Target YALI0E21219p: MAKVSCDVSSSRRKSRKAHFSASSAERRILMSAPLSKELREKYKIRSLPIRKDDTVTVARGAYKGREGKVSQVYRLKFSVQVNSVSKDKASGAAVPVNFNASKLLITSLNLDADRKALIKRKSGVDCE

Starting nanobody (both chains numbered sequentially, not by an antibody scheme): DVQLVESGGGLVQPGGSLRLSCAASGRTSDADTTGWFRQAPGKAREFVVAILGGGHINDAVSLEGRFTISRDNAKNTVYLQINSLRPEDTAVYYCASVQPYDDDDGYSSVGPLYWGQGTLVTVSS

Backbone model:
């Protein structure tokens, strides 16, 4: 006879979260944003993990069309803040707007050595 | 709160194909990123493929395009099609989904990443 317990559901959900913490690398991959058509054609890559100092355009939502540089990437919160995009609090102070990376479109890449190596691994294209 | 349930795993022969499903329930959005990871016995969990909001795809180069992801927003389900199965594809396959963070709710100490329980794929003769 199968035993049924009333207190199982809360434990299962907490155990599931505790069972599977994501590594820094896994979180970074899940914080990918699509590249613009021009960048996709140039680098033969559809998306990349978003980074500080990439230039992005907001592709969806209330701020669609706004452009700016990525100012902060919060990997634990899966949120991205963009220079020049903020909202006003009731007090009148401006606060940053948090975006899901998938709502952003990368229009210019911050190309350092690590980024160039990533592009070469994914597509074989040299950035030289 | 999001719940993810994988299904479709099983025993298959080398060269076969299998389709896994990841059904999502709860607070879901078409902007969510959903990805598949796998963990073979005794190995670290590795990235397979992800579908971003808007339908863009990010896949692992080492898997040679044998893994195809798709999303059915009407069913809140993401599918992983695995073709040309090899014994080294034997693993537990997990889906993971990223939900936008909400600073106002006070749950910031736990990241907005949810995992399914996994589904076992065994490839053997």
């Amino acid at each position: 006879m199968a035993k049924v317990s009333c207190d199982v559901s809360s434990s299962r959900r907490k155990s599931r979260k505790a069972h599977f913490s994501a590594s820094s690398a896994e979180r970074r991959i899940l914080m990918s944003a699509p590249l613009s058509k021009e960048l996709r054609e140039k680098y033969k890559i559809r998306s990349l993990p978003i980074r500080k100092d990439d230039t992005v355009t907001v592709a969806r939502g209330a701020y669609k069309g706004r452009e700016g540089k990525v100012s902060q990437v919060y990997r634990l919160k899966f949120s991205v803040q963009v220079n020049s995009v903020s909202k006003d609090k009731a007090s009148g102070a401006a606060v940053p707007v948090n975006f899901n990376a998938s709502k952003l479109l990368i229009t210019s890449l911050n190309l350092d050595a690590d980024r160039k190596a990533l592009i070469k691994r994914k597509s074989g294209v040299d950035c030289e | 709160d999001v719940q993810l349930v994988e299904s479709g795993g099983g025993l298959v022969q080398p060269g076969g194909s299998l389709r896994l499903s990841c059904a999502a329930s709860g607070r879901t959005s078409d902007a969510d990123t959903t990805g598949w990871f796998r963990q073979a016995p005794g190995k670290a969990r590795e990235f397979v493929v992800a579908i971003l909001g808007g339908g863009h795809i990010n896949d692992a180069v080492s898997l040679e395009g044998r893994f195809t992801i798709s999303r059915d927003n009407a069913k809140n389900t993401v599918y992983l099609q695995i073709n040309s199965l090899r014994p080294e594809d034997t693993a537990v396959y997990y889906c993971a989904s990223v939900q936008p963070y909400d600073d106002d709710d006070g749950y910031s100490s736990v990241g907005p990443l949810y995992w399914g329980q996994g589904t076992l794929v065994t490839v053997s003769s």

All structures and outcomes described here were computed, and none was measured.

## Round 1: L113V

Under L113V, predicted affinity moved downward from the starting design, which remained the template, the best design so far. In CDR3, L113 had rested against target A22, L30 and F78. The valine variant had no reliable pose, but its shorter side chain probably filled this hydrophobic patch less well.

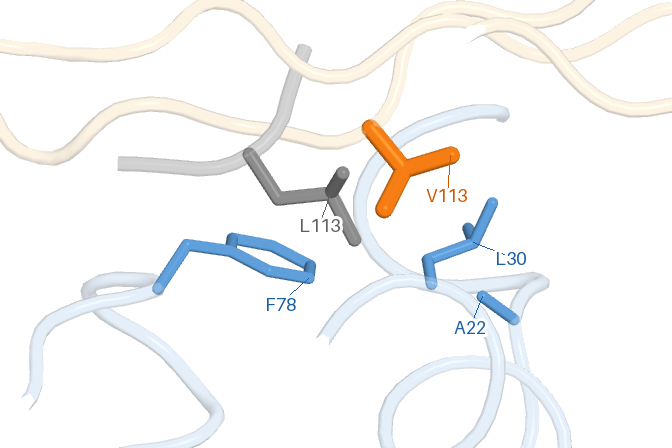
L113V beside target A22, L30 and F78, with the old side chain gray, the new one orange and target residues blue. Only one of the repeated predictions is pictured each time, with dashes for its possible hydrogen bonds; the text counts only contacts that most of the models share.

## Round 2: T33I

Against the template, T33I was predicted to bind far worse and was dropped. T33, in CDR1, had only grazed target L30 and S102. The variant could not be placed confidently; isoleucine may have been too bulky, or the threonine hydroxyl may have mattered.

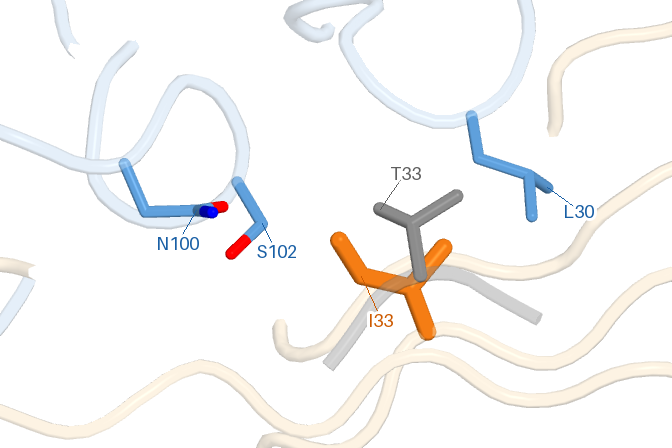
T33I with target L30, N100 and S102.

## Round 3: G53A

After G53A, computed affinity was about the same, so the template stood. G53, in CDR2, had lain at the edge of contact with target R60 and S102. Alanine's methyl group settled against S102, suggesting room for a side chain, though this one brought no clear benefit.

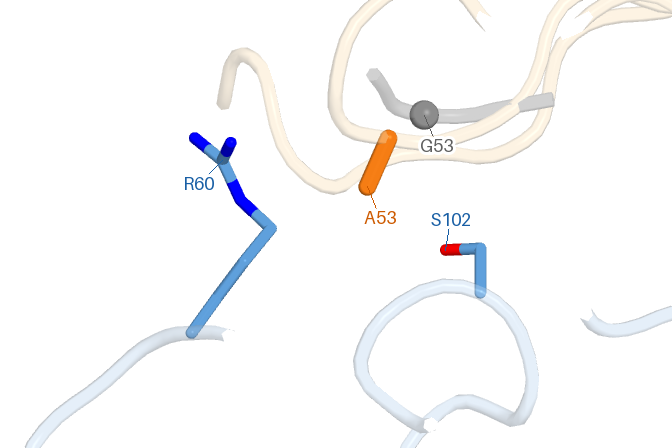
G53A with target R60 and S102.

## Round 4: V98R

Predicted binding worsened sharply with V98R, which was discarded. V98, in CDR3, had pressed against target L30 and F78. No dependable pose emerged with arginine, whose long, charged side chain was probably a poor match for that nonpolar surface.

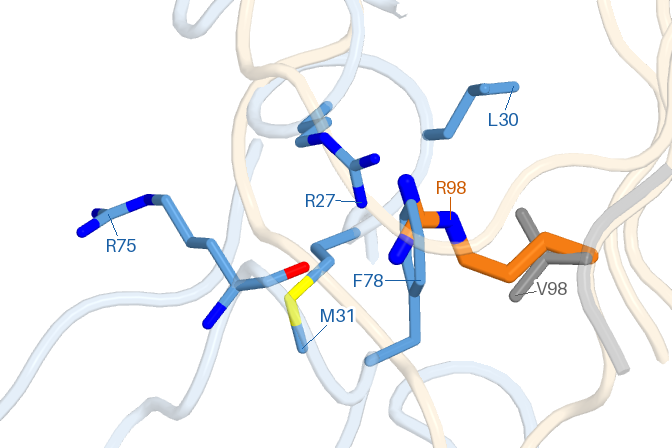
V98R on the earlier pose, with target R27, L30, M31, R75 and F78.

## Round 5: V110H

Under V110H, modelled affinity hardly moved, and the template was kept. Neither side chain held a steady target contact at this CDR3 position. Elsewhere, binder I57 gained a backbone hydrogen bond to target S47, binder V61 met target R121, and binder D103 formed a salt bridge with target K87, all without a net advantage.

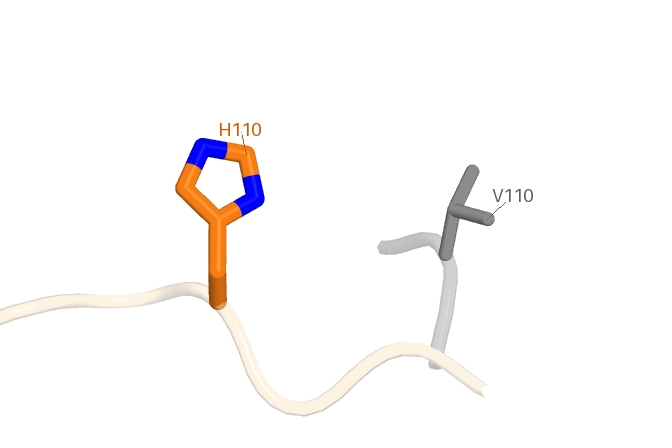
V110H with the old binder overlaid on the new pose and no target residue close enough to show.

## Round 6: T33W

Compared with the template, T33W came out worse in predicted binding and was set aside. Threonine's light touch on target L30 and S102 gave way to an uncertain pose. Both larger, more hydrophobic replacements had lost, although size alone could not explain why tryptophan cost less than isoleucine.

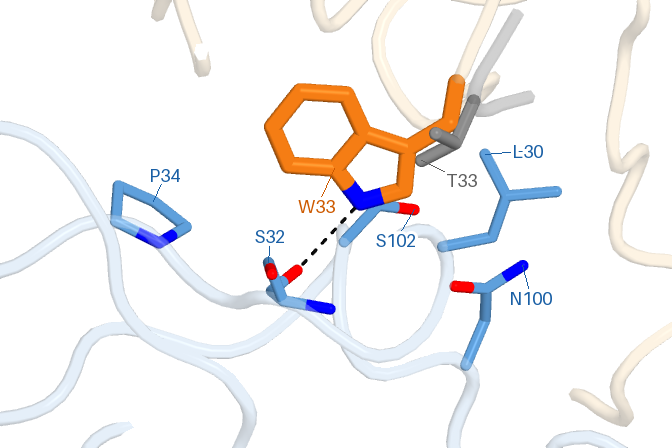
T33W with target L30, S32, P34, N100 and S102.

## Round 7: V98S

After V98S, expected affinity was much lower, and valine stayed. The variant had no trustworthy pose, but a small, polar serine would offer target L30 and F78 little of valine's hydrophobic surface. Together with the arginine result, this suggested a need for nonpolar contact here.

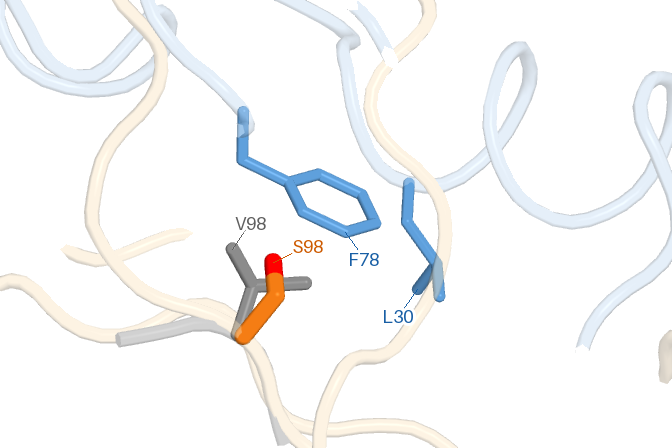
V98S on the earlier pose, with target L30 and F78.

## Round 8: N58Q

Predicted binding improved with N58Q, and this variant became the template. In CDR2, N58 had hydrogen-bonded to target S32 and K122. Glutamine kept those bonds and also reached target S47, while binder V61 came against target R121. The extra methylene plausibly brought the same amide chemistry within range of more partners.

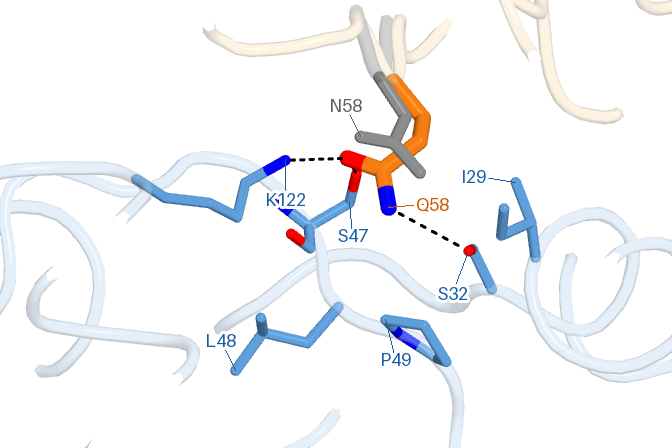
N58Q with target I29, S32, S47, L48, P49 and K122.

## Round 9: L113S

Under L113S, computed affinity fell steeply, so the N58Q template was retained. Leucine had covered target A22, L30 and F78, whereas the serine variant found no convincing pose. Losing both reach and hydrophobicity probably left the patch poorly covered.

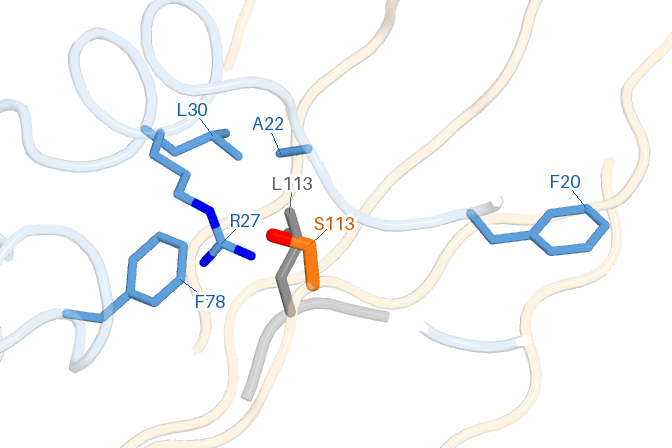
L113S with target F20, A22, R27, L30 and F78.

## Round 10: Y107R

Relative to the template, Y107R was predicted to bind far better and was carried forward with N58Q. Neither tyrosine nor arginine made steady target contact from this CDR3 position. Binder Q58 came to lie against target I29 and S47 but lost its hydrogen bond to S47. These contacts did not explain so large a gain, though an altered loop conformation was one possibility.

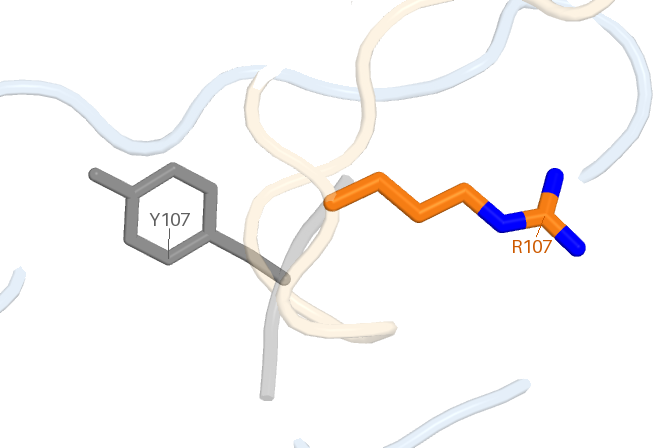
Y107R with the old binder overlaid on the new pose and no target residue near enough to draw.

## Round 11: D103E

After D103E, predicted affinity was far lower, and aspartate was kept. D103, in CDR3, had formed a salt bridge with target K87 and lain against target N98, hydrogen-bonding to its side chain and backbone. Glutamate merely brushed K87, and the pose shifted. Binder W115 gained contact with target A22, but binder A31 lost its backbone hydrogen bond to target N100, and binder Q58 no longer nestled against target I29 and S47. Since the charge was unchanged, the added length probably upset the local geometry.

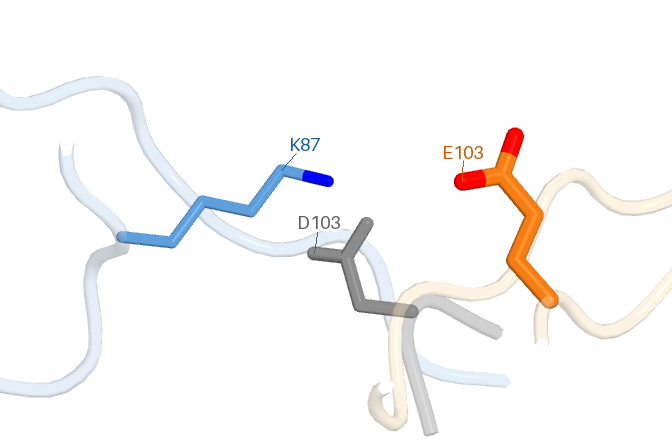
D103E beside target K87, with the old binder overlaid on the new pose.

## Round 12: G35D

Modelled binding worsened greatly with G35D, which was not adopted. G35, in CDR1, had just skimmed target L30, and the aspartate variant could not be positioned reliably. A carboxylate here would probably be crowded against the leucine and the nearby acidic target E26.

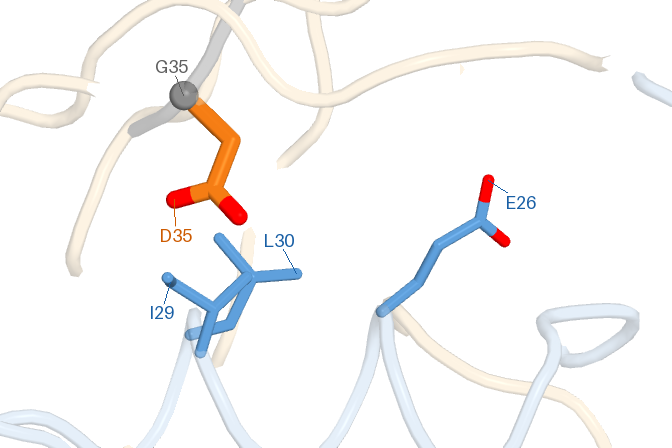
G35D on the earlier pose, with target E26, I29 and L30.

## Round 13: L113V

Under L113V, now on the N58Q/Y107R template, predicted affinity dropped sharply, and leucine stayed. Leucine had contacted target L30 and F78; valine touched A22 and F78 but missed L30. Binder Q58 also lost contact with target I29, and binder D103 lost a hydrogen bond to target N98. This supported the inference that the position needed leucine's reach as well as its hydrophobicity.

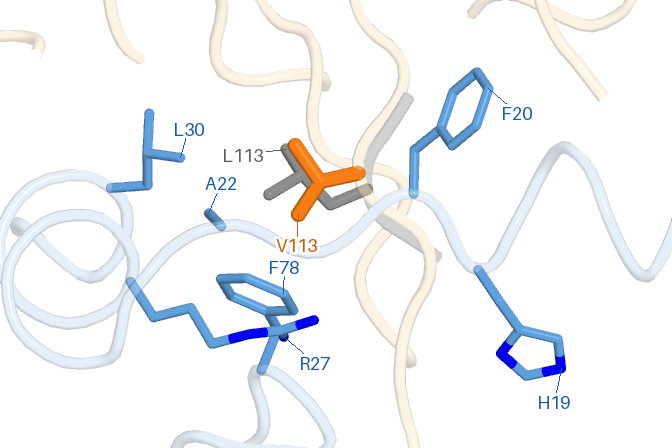
L113V with target H19, F20, A22, R27, L30 and F78.

## Round 14: Y114D

Against the template, Y114D was far worse in computed binding and was dropped. Y114, at the end of CDR3, had leaned on target H19. The variant's pose was unresolved, but aspartate removed an aromatic ring that may have supported both that contact and the loop itself.

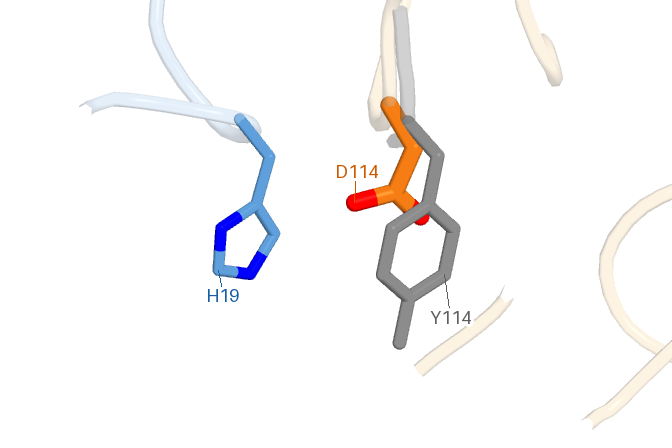
Y114D on the earlier pose, with target H19.

## Round 15: D32S/G53L

After D32S/G53L, predicted affinity was higher, and both mutations entered the template. CDR1 position 32 had no steady target contact before or after. In CDR2, where glycine had scarcely reached target R60 and S102, leucine lay against both and against K103, plausibly using the nonpolar stems of the basic side chains.

The pose shifted as well. Binder R107 met target Y63, and binder S109 and G111 formed backbone-to-backbone hydrogen bonds with target N98 and K77, respectively. Hydrogen bonds from binder A31 to target N100 and from binder D103 to target N98 were lost. Leucine may have filled space that alanine could not, but neither mutation was tested alone, so the credit belonged to the pair.

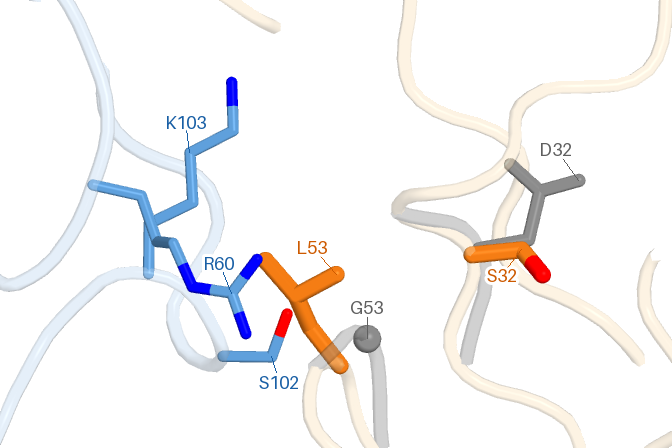
D32S/G53L with target R60, S102 and K103.

## Round 16: P112L

Predicted binding improved with P112L, which joined the template. Neither residue at this CDR3 position contacted the target steadily. Binder D105 gained a salt bridge with target K87 and binder R107 reached target A62, while binder P100 left target N100. Removing proline's backbone constraint may have let the loop settle differently.

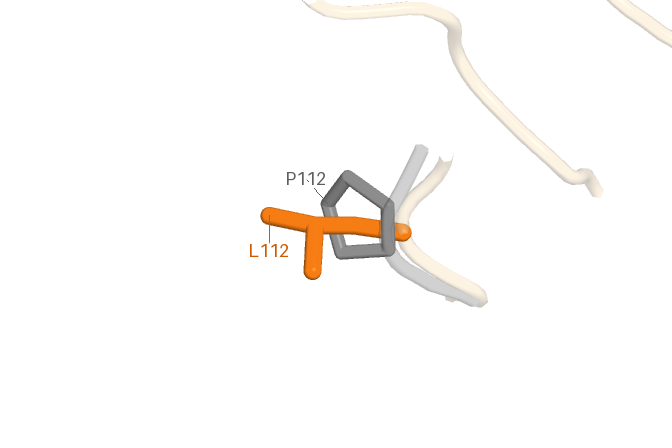
P112L, with no target residue close enough to show.

## What the predictions favored

The best design carried D32S/G53L/N58Q/Y107R/P112L, had a confidently modelled interface and was predicted to bind far better than the start.

Final sequence: DVQLVESGGGLVQPGGSLRLSCAASGRTSDASTTGWFRQAPGKAREFVVAILLGGHIQDAVSLEGRFTISRDNAKNTVYLQINSLRPEDTAVYYCASVQPYDDDDGRSSVGLLYWGQGTLVTVSS

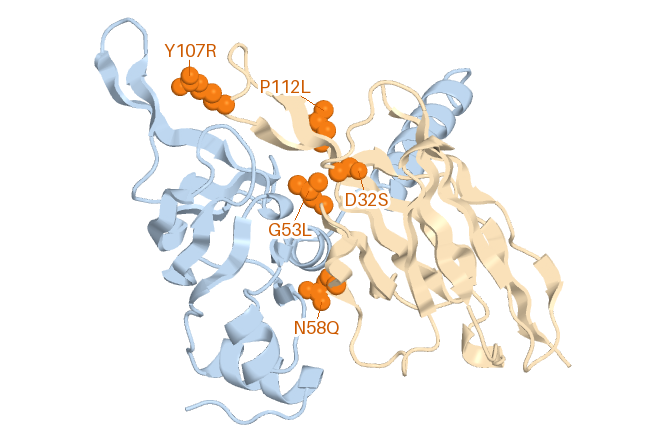
The final complex, with the target pale blue, the binder pale orange and side chains that differ from the start as orange spheres.

The predictions favored hydrophobic cover for target L30 and F78, supplied by binder V98 and L113. Aromatics surrounded it, with binder F37 and F47 at target I29 and binder W115 at target F20 and A22. These framework residues were never varied, nor were binder R45 and D59, which formed salt bridges with target E26 and with target R46 and K122, respectively.

In CDR2, the models preferred glutamine at 58, long enough to reach target S32, S47 and K122. Leucine at 53 suited target R60, S102 and K103, though its benefit was seen only alongside D32S. In CDR3, they favored a short acid at 103 for target K87, and the final loop also made backbone hydrogen bonds with target K77, S79 and N98. Arginine at 107 and leucine at 112 helped, possibly through loop shape, as neither had a steady target contact when introduced.

The predictions argued against polar or charged residues at binder position 98, shorter side chains at 113, larger hydrophobic ones at 33, glutamate at 103, and aspartate at 35 or 114.